Minibinder edits against the Imm-5-like domain-containing protein of Thomasclavelia spiroformis

This largely helical site on the Imm-5-like domain-containing protein mixes nonpolar patches with histidines, lysines and arginines. A binder has to cover the greasy surface without burying those polar groups unpaired. All structures here are computational predictions, and all outcomes are calculated from their interfaces rather than measured.

Target sequence, possibly one domain of the protein: MIDMNKSVGEIMYQDVEIRLKKKNKILFSFDSACLQELIALMEIQNKRVLVLWAFECVLKPLEIFEQQYPNELRPRNAYDMCQQWASGMIKMPIAKKAILDCHRVCKEIDDIYYISLCHAIGQGLSTVHARKHAMGLAFYELSAIVYKNRDNYQEEVNNKIKYYLDRLFYYQDNIDKIERKWAQFLLK

Starting minibinder, 68 residues: MFTKEELEFEKELLRLLMEDFAGVDAEDVGLTDEEIEKLVKFFMEKYGYTPGFLDEFSEALKKILEER

Backbone model:
Amino acid sequence: MIDMNKSVGEIMYQDVEIRLKKKNKILFSFDSACLQELIALMEIQNKRVLVLWAFECVLKPLEIFEQQYPNELRPRNAYDMCQQWASGMIKMPIAKKAILDCHRVCKEIDDIYYISLCHAIGQGLSTVHARKHAMGLAFYELSAIVYKNRDNYQEEVNNKIKYYLDRLFYYQDNIDKIERKWAQFLLK
Amino acid sequence: MFTKEELEFEKELLRLLMEDFAGVDAEDVGLTDEEIEKLVKFFMEKYGYTPGFLDEFSEALKKILEER
């Protein structure tokens, strides 16, 4: 392996390291080298693909959060309400309240790892509202991974991005086979 | 196209994202809800949902903080 003064990892994650030193809650951006394939793939997806992708991808953050805070039910409630909202069973105001309550949890705890997971859940579920929030999920969850192991996060971040891409391709390829009820505004 | 209620929801979501993306808290900076709404509308009109929207909005918030 030839090192051109810096490892590939140092070049790939230099912006993350800069933001980590500044203690930003979000450590990635639309310019992050490691995200360019994911961003390009998301831009070509219909909204239903992104919604299903986000519903799946929030499950791991949600499971991790619930193991630490088993009596905090607002994130699970947001997931349940957004499932109903996407299906047309409830209207936006109920889901909006649930999403914002999920984000409010973040003001009541003081552990940046769990704060970031909780924001990832809220942003991911907001994809039902607007497609760009799918990247909000990624920004927060990847930042949580960095904060969990700031000395050795690169492999885990890279693996999560590969997982994001794999599941996005899955939903792209299978959206027409997945039978579920959709709210009318998502059928456009 | 967002209804007025949907636009208000999107502005709340974007406020949270932009603050954490820029590394600021708008309440600590002292921006009113009106000022944040104006900024969100301006940048959504300019960029839509492209990558430049989030970066430009974040830089605007940072500049406000630096000018204090």

The binder's first helix lies along the target, and the loop after its second helix makes a further patch of contact. The starting design is the first lead. Each edit is made on the current lead and is dropped unless said to carry forward.

Trial 1. The edit is P to Y at position 51, a loop residue resting on target F30. Following this edit, the binder is predicted to bind the target more strongly. Y51 only grazes target Q123 and H133, but the pose shifts: binder E10 gains a hydrogen bond to target H129, and binder L13 trades target S126 and H133 for L100. The benefit may come from this repositioning. Y51 carries forward.

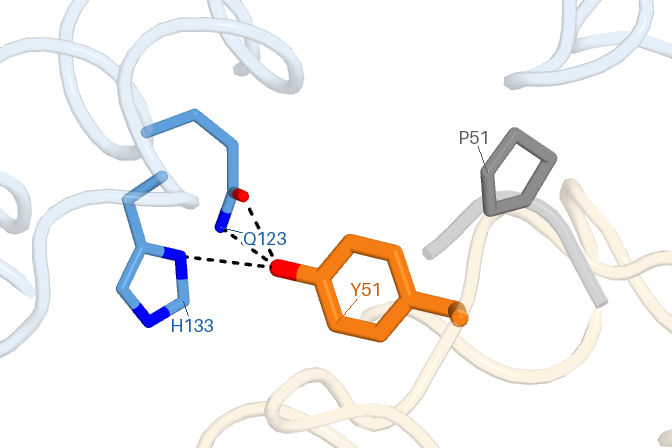
P to Y at position 51, with the old binder laid onto the new pose, the old side chain gray, the new one orange, and target Q123 and H133 blue. Only one of the repeated predictions is pictured each time, with dashes for its possible hydrogen bonds; the discussion ignores those that don't recur across predictions.

Trial 2. The edit is D to N at position 20 in the first helix, where the aspartate lightly contacts target K25 and H119. Once it is introduced, the modelled interaction weakens. N20 sits against target C106, and binder F2 leaves target H129. The amide is similar in size but neutral, so negative charge probably helps near the target's lysines.

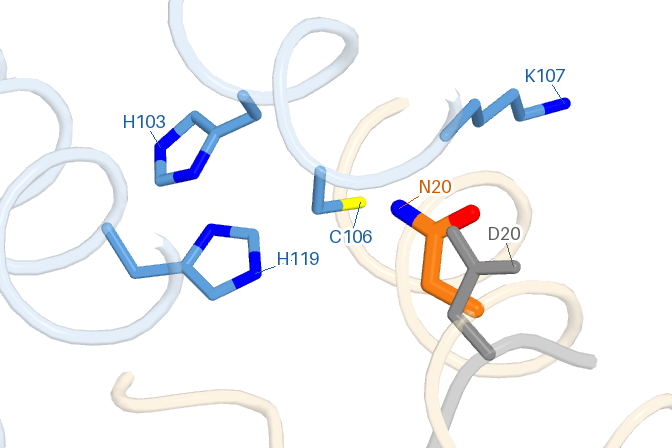
D to N at position 20, overlaid on the new pose, with target H103, C106, K107 and H119.

Trial 3. The edit is L to F at position 17, a first-helix residue lying against target H103 and H119. In predicted binding, the variant underperforms the current lead. F17 keeps both partners and adds target Y140. The contacts do not explain the loss, though a rigid ring may fit less comfortably than leucine.

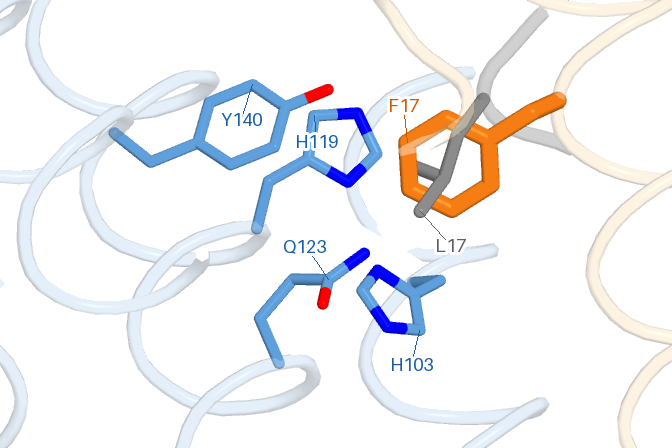
L to F at position 17, with target H103, H119, Q123 and Y140.

Trial 4. The edit is L to D at position 16, where the first helix covers target L100, H103 and R104. Following this edit, the binder is expected to bind far more weakly. D16 forms a salt bridge with target R104 but gives up the other two partners. The ion pair apparently cannot repay the lost nonpolar cover.

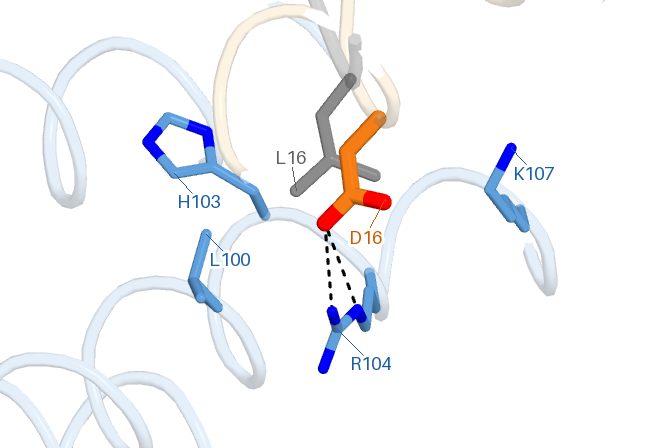
L to D at position 16, with target L100, H103, R104 and K107.

Trial 5. The edit is L to I at position 13, midway along the first helix and in contact with target L100 and H103. Once it is introduced, the computed interaction weakens sharply. I13 merely brushes these and neighbouring target residues. Isoleucine branches closer to the backbone, which likely spoils the fit despite its equal size.

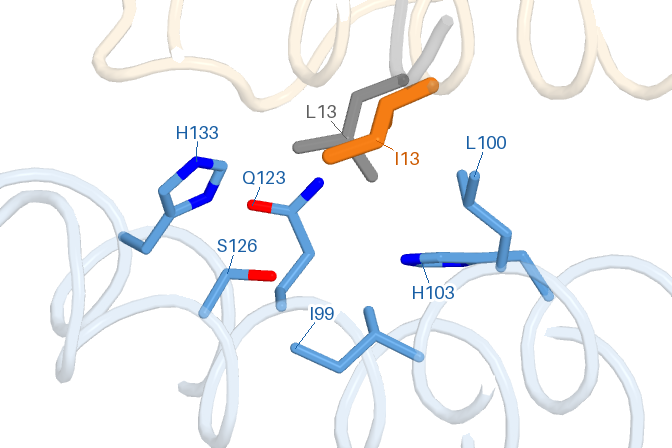
L to I at position 13, with target I99, L100, H103, Q123, S126 and H133.

Trial 6. The edit is E to K at position 5, where the start of the first helix leans on target M92 and P93. The variant's predicted binding falls short of the current lead's. K5 retains only a glancing contact with target M92. Lost packing may be responsible, as may added positive charge facing a lysine-rich site.

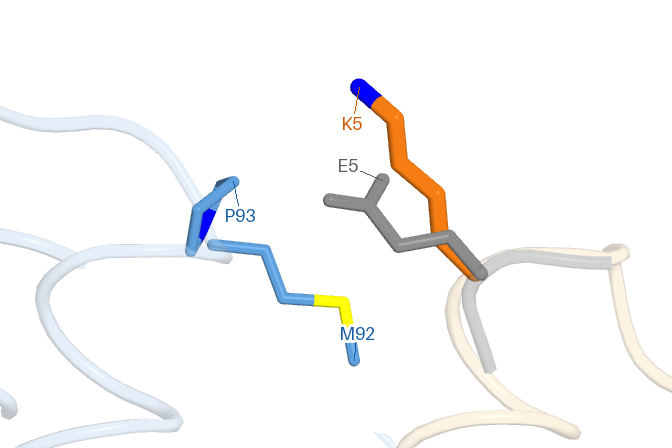
E to K at position 5, with target M92 and P93.

Trial 7. The edit is D to S at position 20, replacing the aspartate that skims target K25 and H119. Following this edit, the binder is predicted to bind more weakly. S20 contacts target C106 and hydrogen bonds to target H119 and, through the backbone, K25, while binder L17 leaves target H103. As with asparagine, new contacts seem not to compensate for the missing charge.

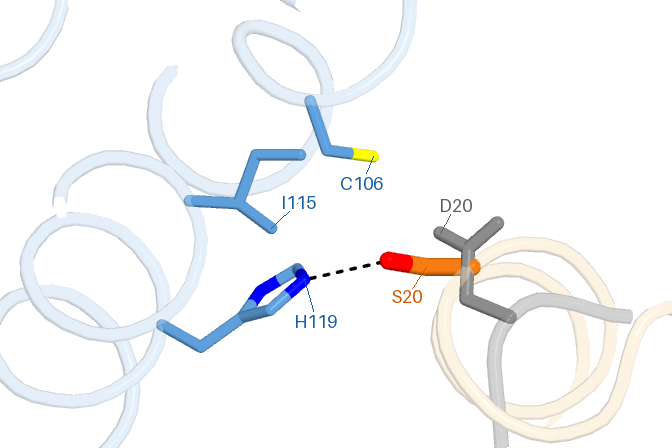
D to S at position 20, overlaid on the new pose, with target C106, I115 and H119.

Trial 8. The edit is F to Y at position 21, a first-helix residue with no consistent target partner in the current lead. Once it is introduced, the modelled interaction weakens. Y21 lies against target K25, I26, I115, H119 and Y140 and hydrogen bonds to S116. These gains leave the outcome unexplained, although seating the ring may be what draws binder L17 off target H103.

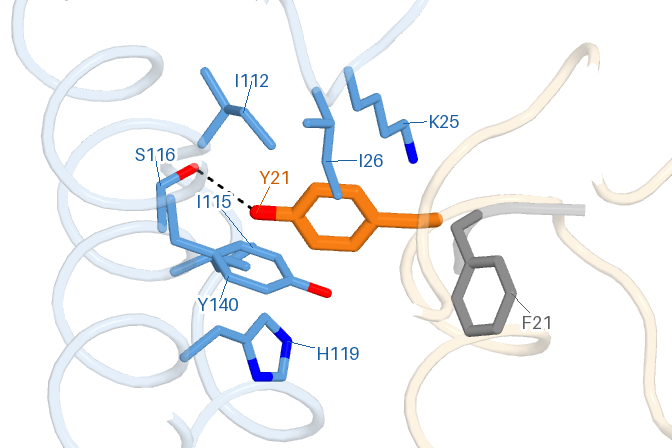
F to Y at position 21, with target K25, I26, I115, S116, H119 and Y140.

Trial 9. The edit is L to K at position 17, replacing the leucine against target H103 and H119. In computed binding, the variant trails the current lead. K17 keeps target H103, exchanges H119 for Y140 and hydrogen bonds to Q123, while binder Y49 loses target H133. Partly burying a charge may cost more than the hydrogen bond returns.

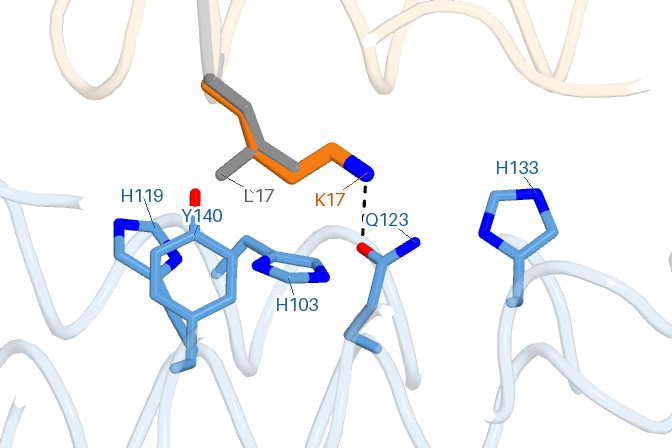
L to K at position 17, with target H103, H119, Q123, H133 and Y140.

Trial 10. The edit is E to P at position 6, where the first helix meets target M92 and H129. Following this edit, the binder is expected to bind far more weakly. The variant cannot be placed reliably on the target, so its contacts are unknown. Proline lacks a backbone amide hydrogen and may distort this end of the helix.

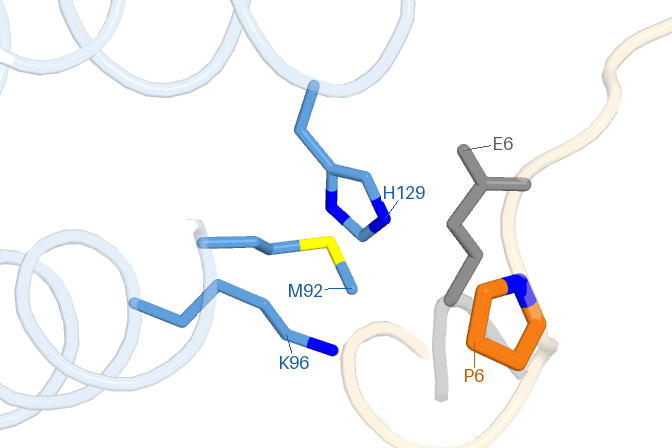
E to P at position 6, with target M92, K96 and H129.

Trial 11. The edit is M to E at position 44, a second-helix residue without a lasting target contact. Once it is introduced, the predicted interaction strengthens. E44 makes a backbone hydrogen bond to target K132. Methionine makes the same bond in trial 3, so the gain may owe more to general charge attraction or to removing an idle nonpolar side chain. E44 carries forward alongside Y51.

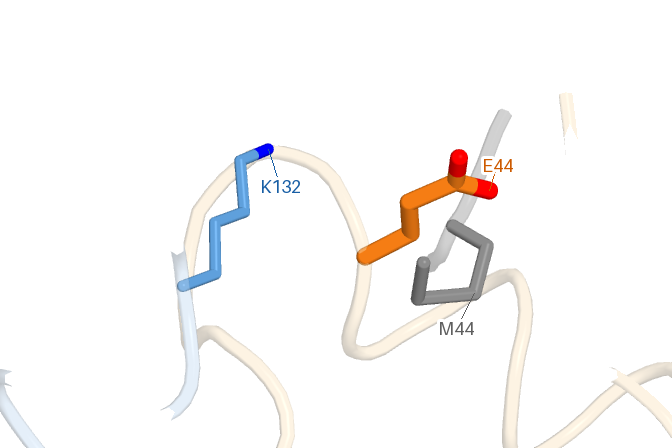
M to E at position 44, with target K132.

Trial 12. The edit is L to M at position 16, which in the current lead rests on target H103 and R104. In modelled binding, the variant underperforms the current lead. M16 keeps both and adds target L100, but binder D20 loses its salt bridge with target K25 and its contact with C106. The longer, more flexible side chain may unsettle the next helical turn.

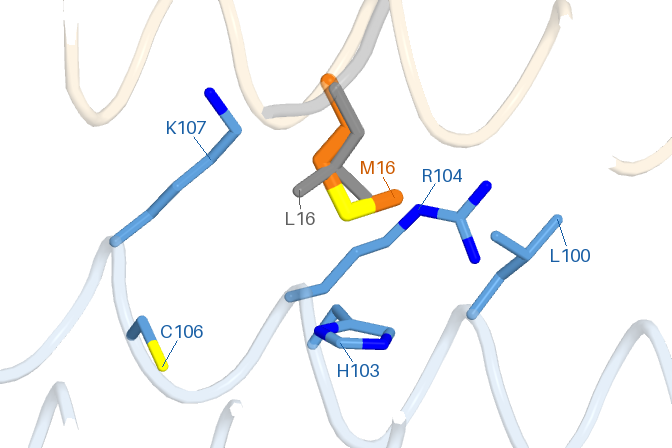
L to M at position 16, with target L100, H103, R104, C106 and K107.

Trial 13. The edit is T to F at position 50, a loop residue nestled against target G136, F139 and Y140. Following this edit, the binder is predicted to bind more weakly. F50 finds no stable partner, the pose moves, and binder L13 loses target H103. The space that holds threonine is probably too tight for a phenyl ring.

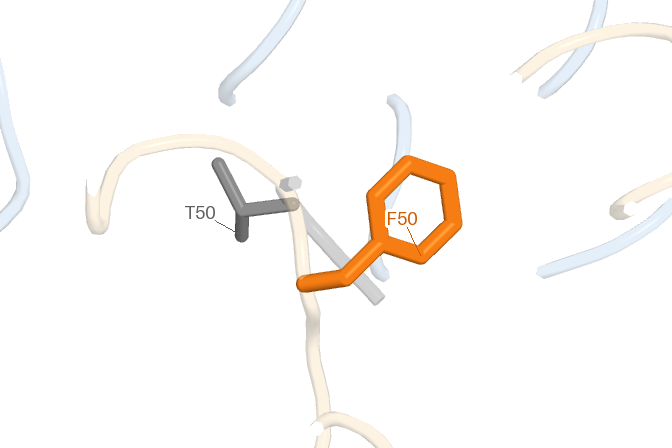
T to F at position 50, overlaid on the new pose, with no target residue near enough to draw.

Trial 14. The edit is E to Q at position 6, replacing the glutamate against target M92 and H129. Once it is introduced, the computed interaction weakens. Q6 stays on target H129 and hydrogen bonds to its backbone but leaves M92, and binder F9 loses target L100. Glutamate may seat this end of the helix better, perhaps helped by its charge.

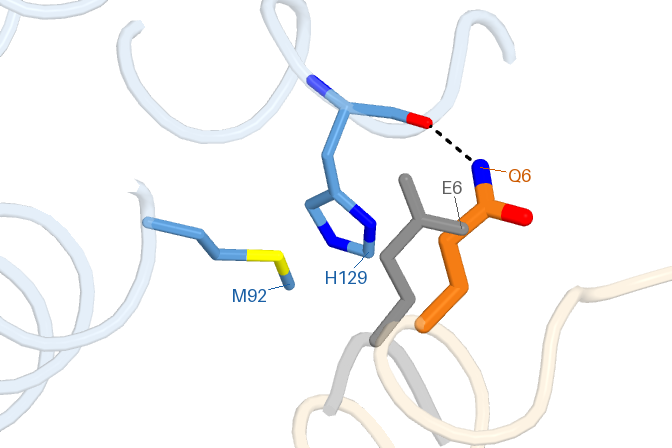
E to Q at position 6, with target M92 and H129.

Trial 15. The edit is Y to F at position 49, a loop residue that touches target A130, K132 and H133 and makes a backbone hydrogen bond to Q123. The variant's predicted binding falls far below the current lead's. F49 keeps only target H133, and binder D20 loses its salt bridge with target K25. Only a hydroxyl is removed, which suggests that this group helps position the ring and its loop.

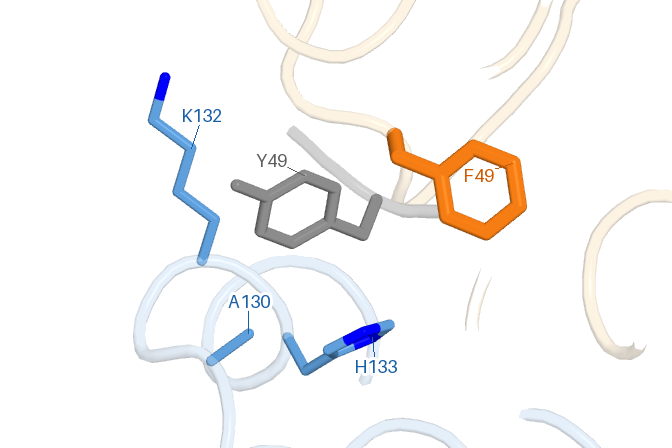
Y to F at position 49, with target A130, K132 and H133.

Trial 16. The edit is E to D at position 10, a first-helix residue that lies against target H129 and H133 and hydrogen bonds to both. Following this edit, the binder is expected to bind far more weakly. D10 scarcely reaches target H129, and binder F2 and E6 also lose contacts. The charge is unchanged, so the likely cause is a side chain too short to bridge the histidines.

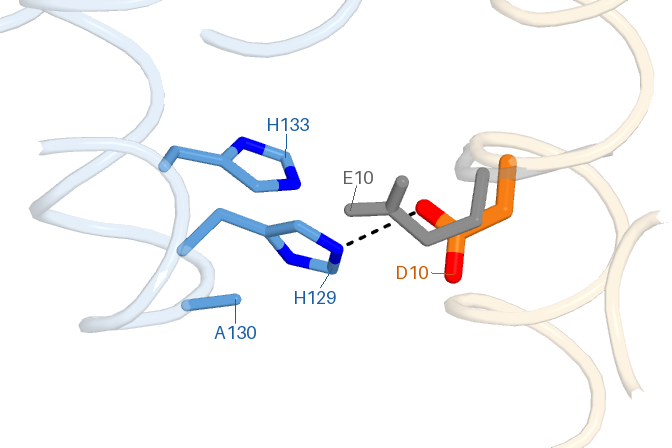
E to D at position 10, with target H129, A130 and H133.

The best design is the lead from trial 11, combining P to Y at position 51 with M to E at position 44. Its interface is confidently modelled, and its predicted binding is far better than the starting design's.

Final sequence: MFTKEELEFEKELLRLLMEDFAGVDAEDVGLTDEEIEKLVKFFEEKYGYTYGFLDEFSEALKKILEER

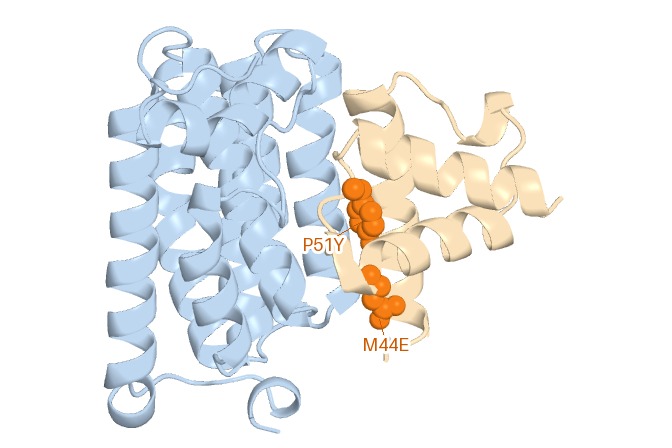
The final complex, with the target pale blue, the binder pale orange, and the changed side chains E44 and Y51 as orange spheres.

The predictions favor a first helix with closely fitted side chains. Binder position 10 needs the reach of glutamate toward target H129 and H133. Leucine is preferred at binder positions 13, 16 and 17, which together cover target L100, H103, R104 and H119. Binder F9, never edited, covers the patch around target M92, I99 and L100. Acidic residues are favored at binder positions 5, 6, 20 and 44, consistent with the site's many basic groups. In the binder's loop, the preferred residues are tyrosine at 49, compact threonine at 50 and tyrosine at 51, the last probably acting through the pose.

The predictions argue most strongly against proline at binder position 6, a shorter acid at 10, isoleucine at 13, aspartate at 16 and loss of the hydroxyl at 49. They also disfavor bulk at 50 and neutral replacements at 20. Extra local contacts, as at 17 and 21, are not enough to improve predicted binding, so each edit is best judged across the whole interface.